# Designing a minibinder against MmcQ

The target was the MmcQ protein of Pediococcus acidilactici.

Target sequence: MAGEFAGKVRETYVALLKSIADQCFTFDNHAHVGQKWIVPANPKYFDVDQAFRENSTIIWKQTSNIKVNDLVYLYVTSPISAIRYKCLAVEVNIPQNYRDANIKMNKAMRIHLIRQYDKTQFALPVLKQYGVTTVRGPRHMPEQLAHYMQVRENDDDE

Starting binder sequence: QSSLSSEDLDTLAVILYRVSQDPKIFKKFVKKLKENGMDNFVKVLEEFAKDGKKFTADDVEEMFDEALQ

Predicted starting complex, target first:
Amino acid sequence: MAGEFAGKVRETYVALLKSIADQCFTFDNHAHVGQKWIVPANPKYFDVDQAFRENSTIIWKQTSNIKVNDLVYLYVTSPISAIRYKCLAVEVNIPQNYRDANIKMNKAMRIHLIRQYDKTQFALPVLKQYGVTTVRGPRHMPEQLAHYMQVRENDDDE
Amino acid sequence: QSSLSSEDLDTLAVILYRVSQDPKIFKKFVKKLKENGMDNFVKVLEEFAKDGKKFTADDVEEMFDEALQ
């Protein structure tokens, strides 16, 4: 009884927050999720773990047609070989003229951290079951993998 | 614990982050929340924004726990 009542109040709050957000945004930039991407992150070239410890929003190299409100799942490459971060693209097509020994970046996006995953949860063996055998560049997230991940995220939130 | 779905938490994380980044939208959002009787949530929202919270999904879940206690 009490738990069901509390759940009802939470659902009402969620509905109100979404409705009020729609009233407050005067442009079509609603909080709806766009396409889902897997994007590699090489820990040899950039310490993404440290970056997200310090800030929830970071600049990232953009080499595909990612749009505002798309989800960007960062796959941290060997030796981790797992999806570690779920992010939202909040700004895209940012002109860049950056180059060092390891990275050349002419276009960037700004990504905002939504969730961090344990390095064992969505490792490559799991990804392979959904047809993701390698992540060498940006690619679309398979819908069945995205669904599986959301189910696991729900379990973690409980 | 929480009855919020991961999809709802993600959506609200996006909403609250974007609201927090524009002072005019933040003020309008707060006003409409108060008009809808959500004063407790407003207090938590203002506290989290003042503390520099970034509104990840974990932050959102904490906000609901605090506002609905």

All structures were computed, and the effect of each sequence change was inferred from those predictions rather than measured.

## Beside the target's I114 and R115

The first design carried D10G, in binder helix 1. The aspartate had formed salt bridges with the target's K86 and R115 and rested against I114, though it also lay near the like-charged E153. The swap was predicted to diminish binding, and the starting sequence remained the parent, the best design so far. The variant could not be placed reliably on the target, so its contacts were uncertain. Glycine probably cost both the charge pairing and some helix stability.

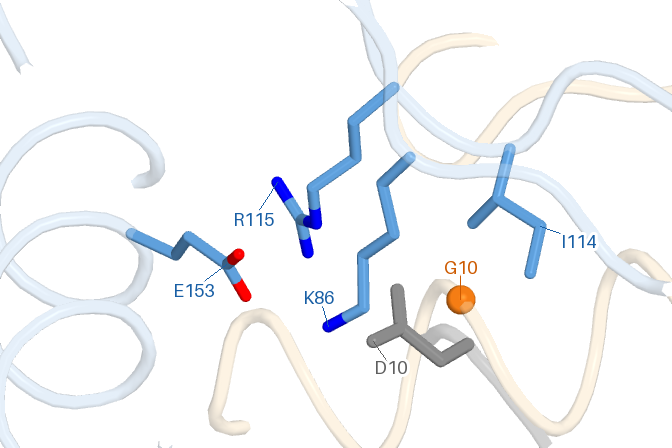
D10G laid onto the parent's pose near target K86, I114, R115 and E153, with the old side chain gray, the new residue orange and target residues blue. Each close-up shows one of several predicted models, with close polar atoms joined by dashes; the text counts only contacts that most of the models share.

A57S changed a residue in binder helix 4 that made a backbone-to-backbone hydrogen bond with target I114 and touched R115. This design was predicted to bind much more tightly and became the parent. Serine kept the backbone bond and added one from its hydroxyl to the I114 backbone. Binder V14 traded target A31 for I114, and the backbone of binder F55 gained a hydrogen bond to target H112. A small, neutral hydroxyl seemed well suited to securing the binder along this strand.

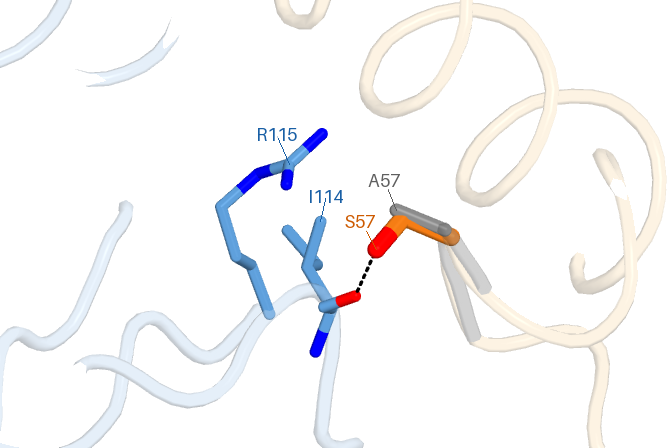
A57S beside target I114 and R115.

## Along the target's N-terminal helix

F41R replaced a phenylalanine in binder helix 3 that lay against target Y13 and L17. Predicted binding fell sharply. Arginine hydrogen-bonded to Y13 but gave up the L17 contact, and elsewhere binder D10 lost its salt bridge to target R115. A polar bond was apparently poor compensation for an aromatic ring covering a hydrophobic surface.

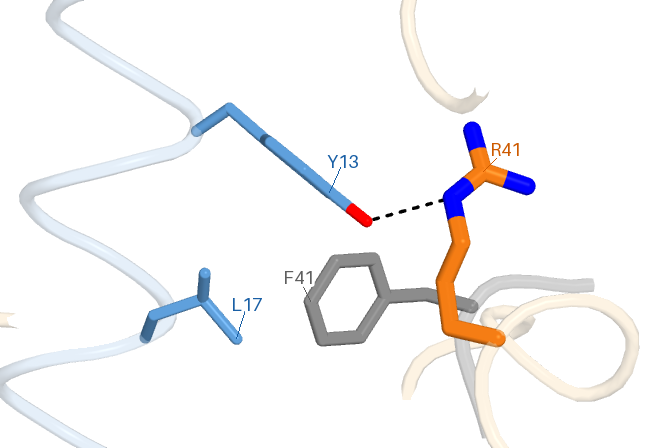
F41R with target Y13 and L17.

Next came F64W in binder helix 4, where phenylalanine spanned target R10, Y13, V14 and L17. The design was predicted to bind more weakly. Tryptophan retained R10 and Y13 but no longer reached V14 or L17, and binder D8 lost its salt bridge with target K18. The larger ring probably could not settle into the space that phenylalanine filled.

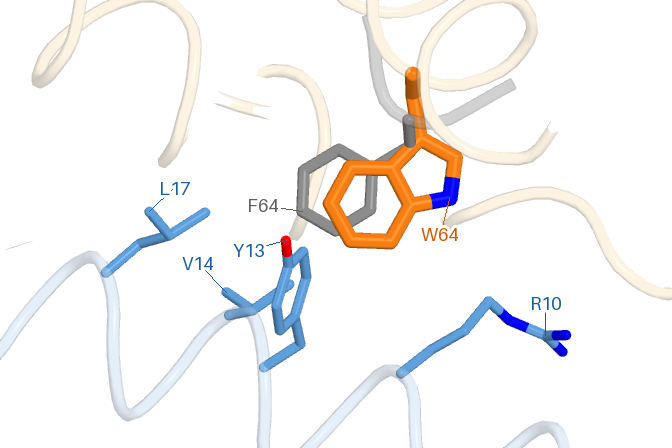
F64W among target R10, Y13, V14 and L17.

In binder helix 2, L33F exchanged a leucine that touched target L17 and I20. This was predicted to diminish binding substantially. Phenylalanine met the same residues, but binder K28 and F29 came away from target C24, and binder N36 from I20. The extra bulk may have propped helix 2 off the surface, costing its neighbors their contacts.

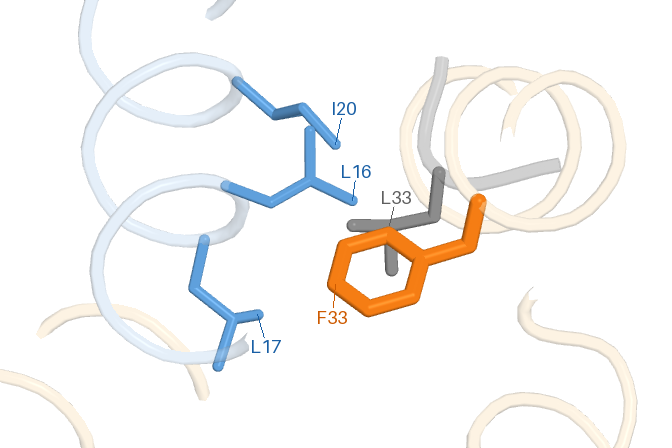
L33F near target L16, L17 and I20.

## The binder's N-terminal end

S6A removed a hydroxyl at the start of binder helix 1. In the parent, that serine hydrogen-bonded to target Q150, E153 and N154, while its backbone bonded to R115 and N154. The swap was predicted to boost binding, and the design, now S6A/A57S, became the parent. Alanine stayed against E153, kept the backbone bonds and added another to target D157. The side-chain bonds were evidently dispensable, perhaps because a smaller residue let the backbone sit more favorably against the target.

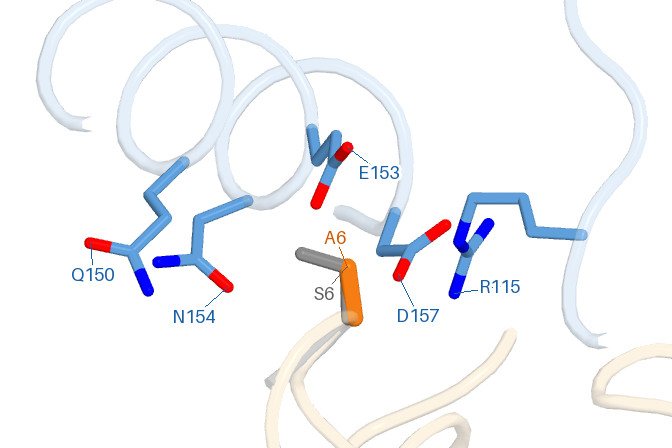
S6A with target R115, Q150, E153, N154 and D157.

S2I altered a serine in the binder's opening loop that had no consistent contact with the target. Much weaker binding was predicted. Isoleucine reached target G7, and binder N36 picked up target L16. These gains did not explain the decline.

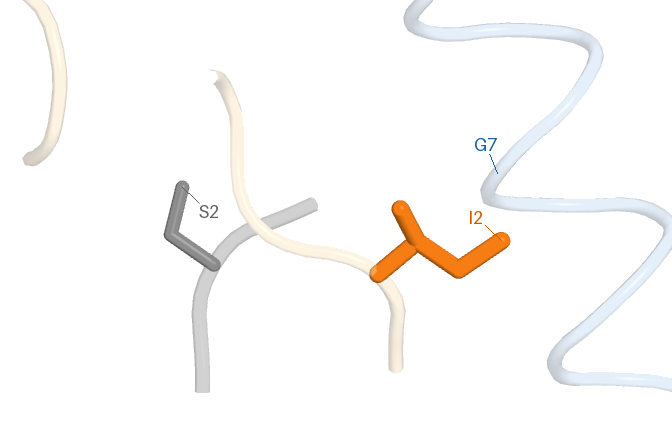
S2I near target G7, with the parent laid onto the new pose.

## Contacts from helix 4

L68F enlarged a leucine near the binder's C-terminus that nestled against target V9, R10 and Y13. The swap was predicted to diminish binding. Phenylalanine touched only Y13, while binder L33 lost target L17 and I20, and binder F41 lost Y13. The rigid ring likely fitted less well than branched leucine and disturbed the surrounding hydrophobic cluster.

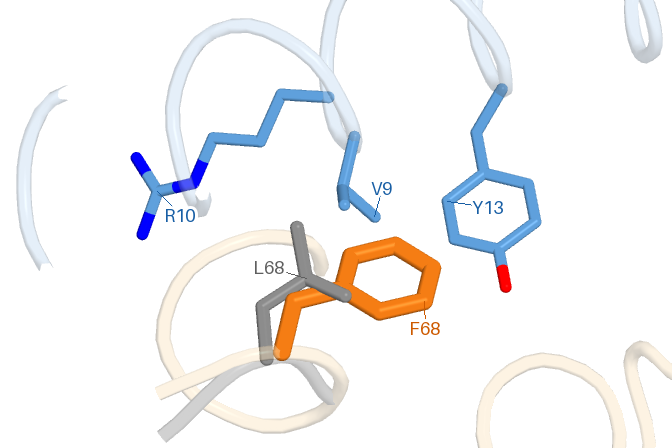
L68F beside target V9, R10 and Y13.

S57D put a charge on the binder position whose backbone and hydroxyl both bonded to the target's I114 backbone. The design was predicted to bind far more weakly. Aspartate kept the backbone bond and formed a salt bridge with target R115, but the hydroxyl's bond was gone, and binder A6 and D10 lost their polar links to R115. The new acid may have drawn the arginine away from those partners. Unlike serine, a carboxylate also cannot donate a hydrogen bond, which may matter beside an exposed backbone.

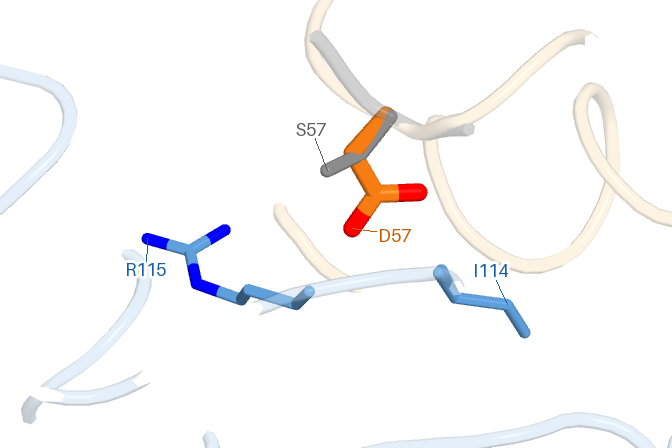
S57D with target I114 and R115.

## Helix 1 and the loop leading into it

S5P changed a binder loop residue that only grazed target N154 and D157. Predicted binding was essentially unchanged, and the parent was kept. Proline still brushed N154. With so little contact, and lying just ahead of the helix, this position probably had room for proline's constrained backbone.

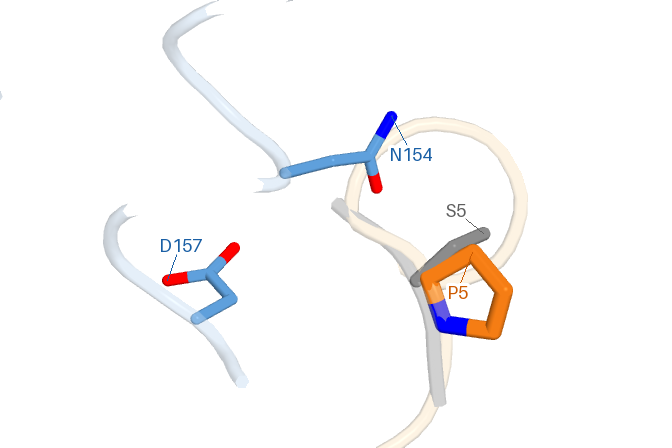
S5P near target N154 and D157.

D8F replaced a binder aspartate that rested on target V14 and formed a salt bridge with K18. It was predicted to diminish binding markedly. Phenylalanine lay against target E11 and V14, but the salt bridge disappeared, as did the contacts of binder I15 with target A21 and binder F29 with target L17. Flanked by charged residues, this spot seemed to need an acid more than added hydrophobic surface.

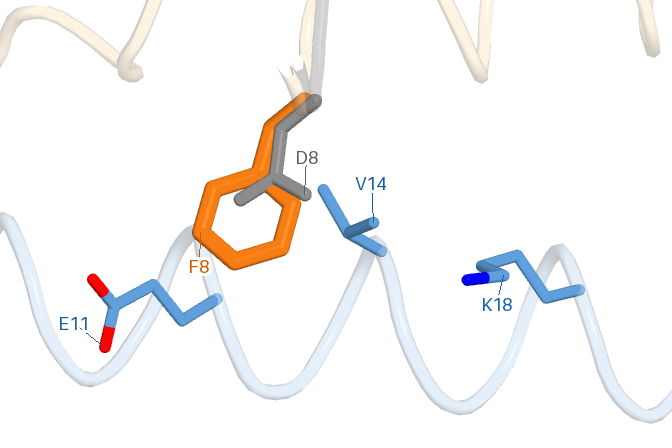
D8F with target E11, V14 and K18.

L12P introduced proline within binder helix 1, where leucine had sat against target V14 and L17. Here the prediction was for far weaker binding. The binder shifted on the target, proline touched only V14, and binder D8 lost both target V14 and K18. Proline lacks the amide hydrogen needed for helical bonding, so it probably distorted the helix as well as removing a hydrophobic contact.

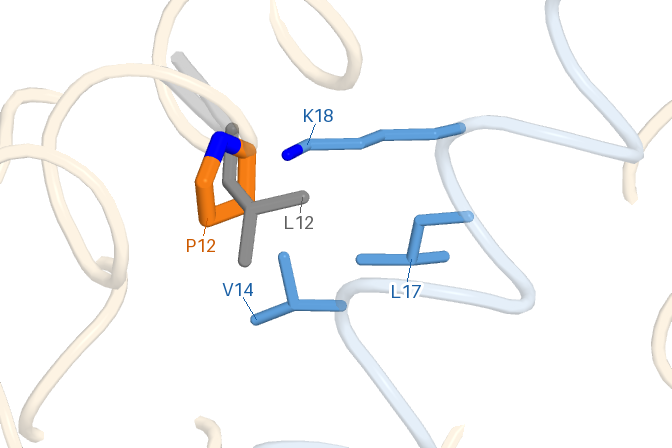
L12P near target V14, L17 and K18.

Farther along that helix, I15F replaced an isoleucine tucked against target K18, A21 and H30. This design was predicted to bind much more weakly. Phenylalanine kept only A21. In binder helix 2, F29 and L33 lost target L17, and K32 lost its hydrogen bond to target Q23. The ring was probably too bulky for the site and unsettled the adjacent helix.

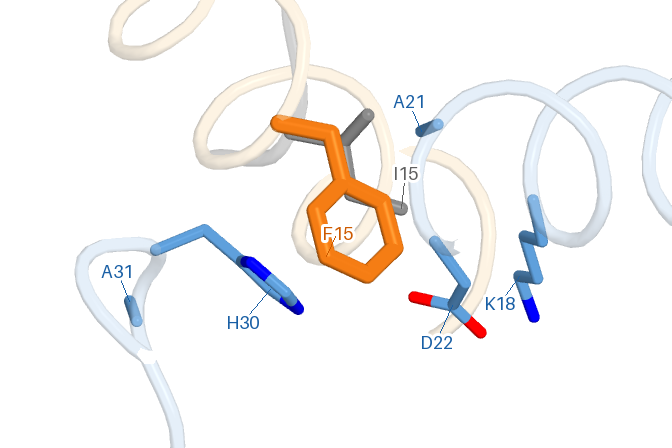
I15F among target K18, A21, D22, H30 and A31.

Back in the binder's opening loop, L4F swapped a leucine lying on target R10 and V14. A large loss of binding was predicted. Phenylalanine touched the same residues, yet binder F64 lost target R10, F41 lost Y13 and L33 lost L17. Because positions 4 and 64 shared a patch of target surface, the added ring may have crowded F64 and loosened the packing beyond it.

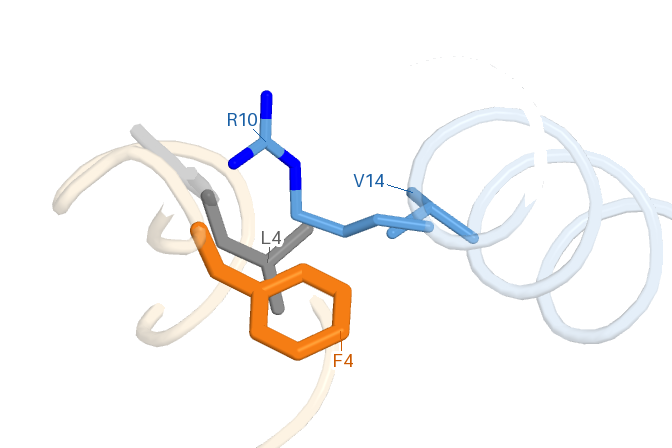
L4F against target R10 and V14.

I15W put tryptophan in place of the binder isoleucine that met target K18, A21 and H30. The swap was predicted to diminish binding greatly. Tryptophan preserved these contacts, but binder T11 lost target K18 and binder L33 lost target L17. Both aromatic replacements thus pulled L33 away from L17, suggesting that the site suited a compact aliphatic side chain even when a ring could reach the same partners.

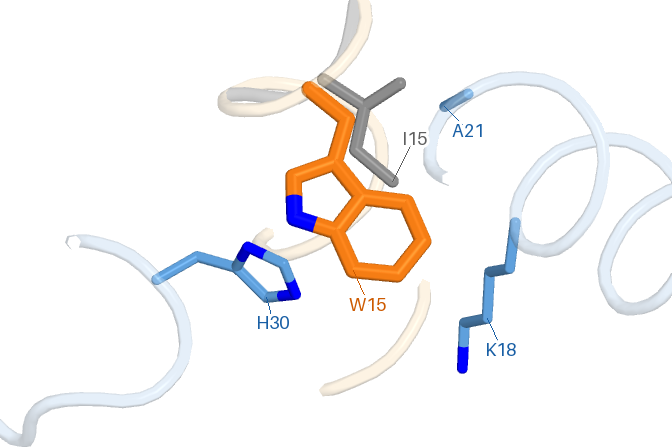
I15W with target K18, A21 and H30.

## The patch around the target's Y13

F64E substituted an acid for the binder phenylalanine covering target R10, Y13, V14 and L17. The design was predicted to bind far more weakly. Glutamate found no lasting partner, despite the nearby R10, and binder D8 and T11 both lost target K18. Together with the milder decline for tryptophan, this suggested that the patch needed hydrophobic cover first and the appropriate ring size second.

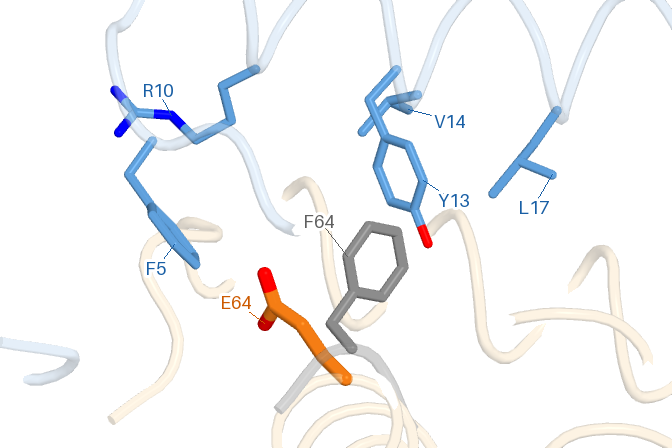
F64E near target F5, R10, Y13, V14 and L17.

## What MmcQ wants from a binder

The best design was S6A/A57S, which had a confidently modelled interface and was predicted to bind much more tightly than the starting binder.

Final binder sequence: QSSLSAEDLDTLAVILYRVSQDPKIFKKFVKKLKENGMDNFVKVLEEFAKDGKKFTSDDVEEMFDEALQ

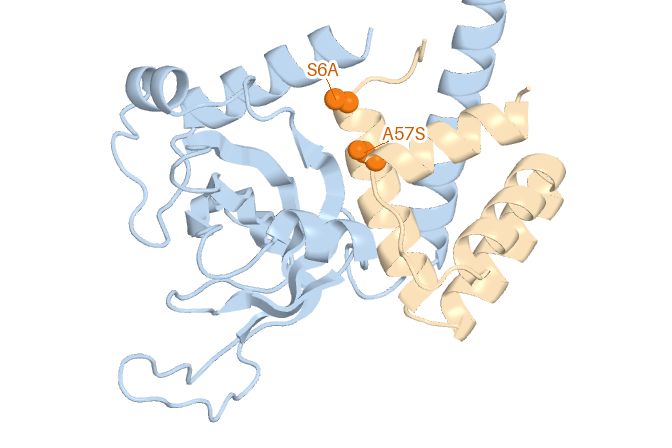
The final complex, with the target pale blue, the binder pale orange and the side chains that differ from the start as orange spheres.

The predictions favor closely fitted hydrophobic cover for the target's N-terminal helix, especially Y13, V14, L17, I20 and A21. On the binder, that means leucine at 4, 12, 33 and 68, isoleucine at 15, and phenylalanine at 41 and 64. Binder F29 and M38 lay on this surface too, though neither was varied. Every attempt to enlarge one of the hydrophobic residues with an aromatic ring lowered predicted binding, often at the expense of neighboring contacts.

At the polar sites, the predictions favor small residues where the binder's backbone meets the target: serine at 57 to bond with the target's I114 backbone, and alanine at 6 beside target R115, N154 and D157. They also favor keeping binder D8 opposite target K18, and binder D10 opposite target K86 and R115. Binder position 5 tolerated proline, whereas isoleucine at 2 was disfavored for unclear reasons.

The changes to avoid, by these predictions, are extra bulk in the hydrophobic cluster, charge at binder positions 41, 57 or 64, and helix-breaking residues within helix 1. A new hydrogen bond or salt bridge is best judged by what it displaces as well as what it adds.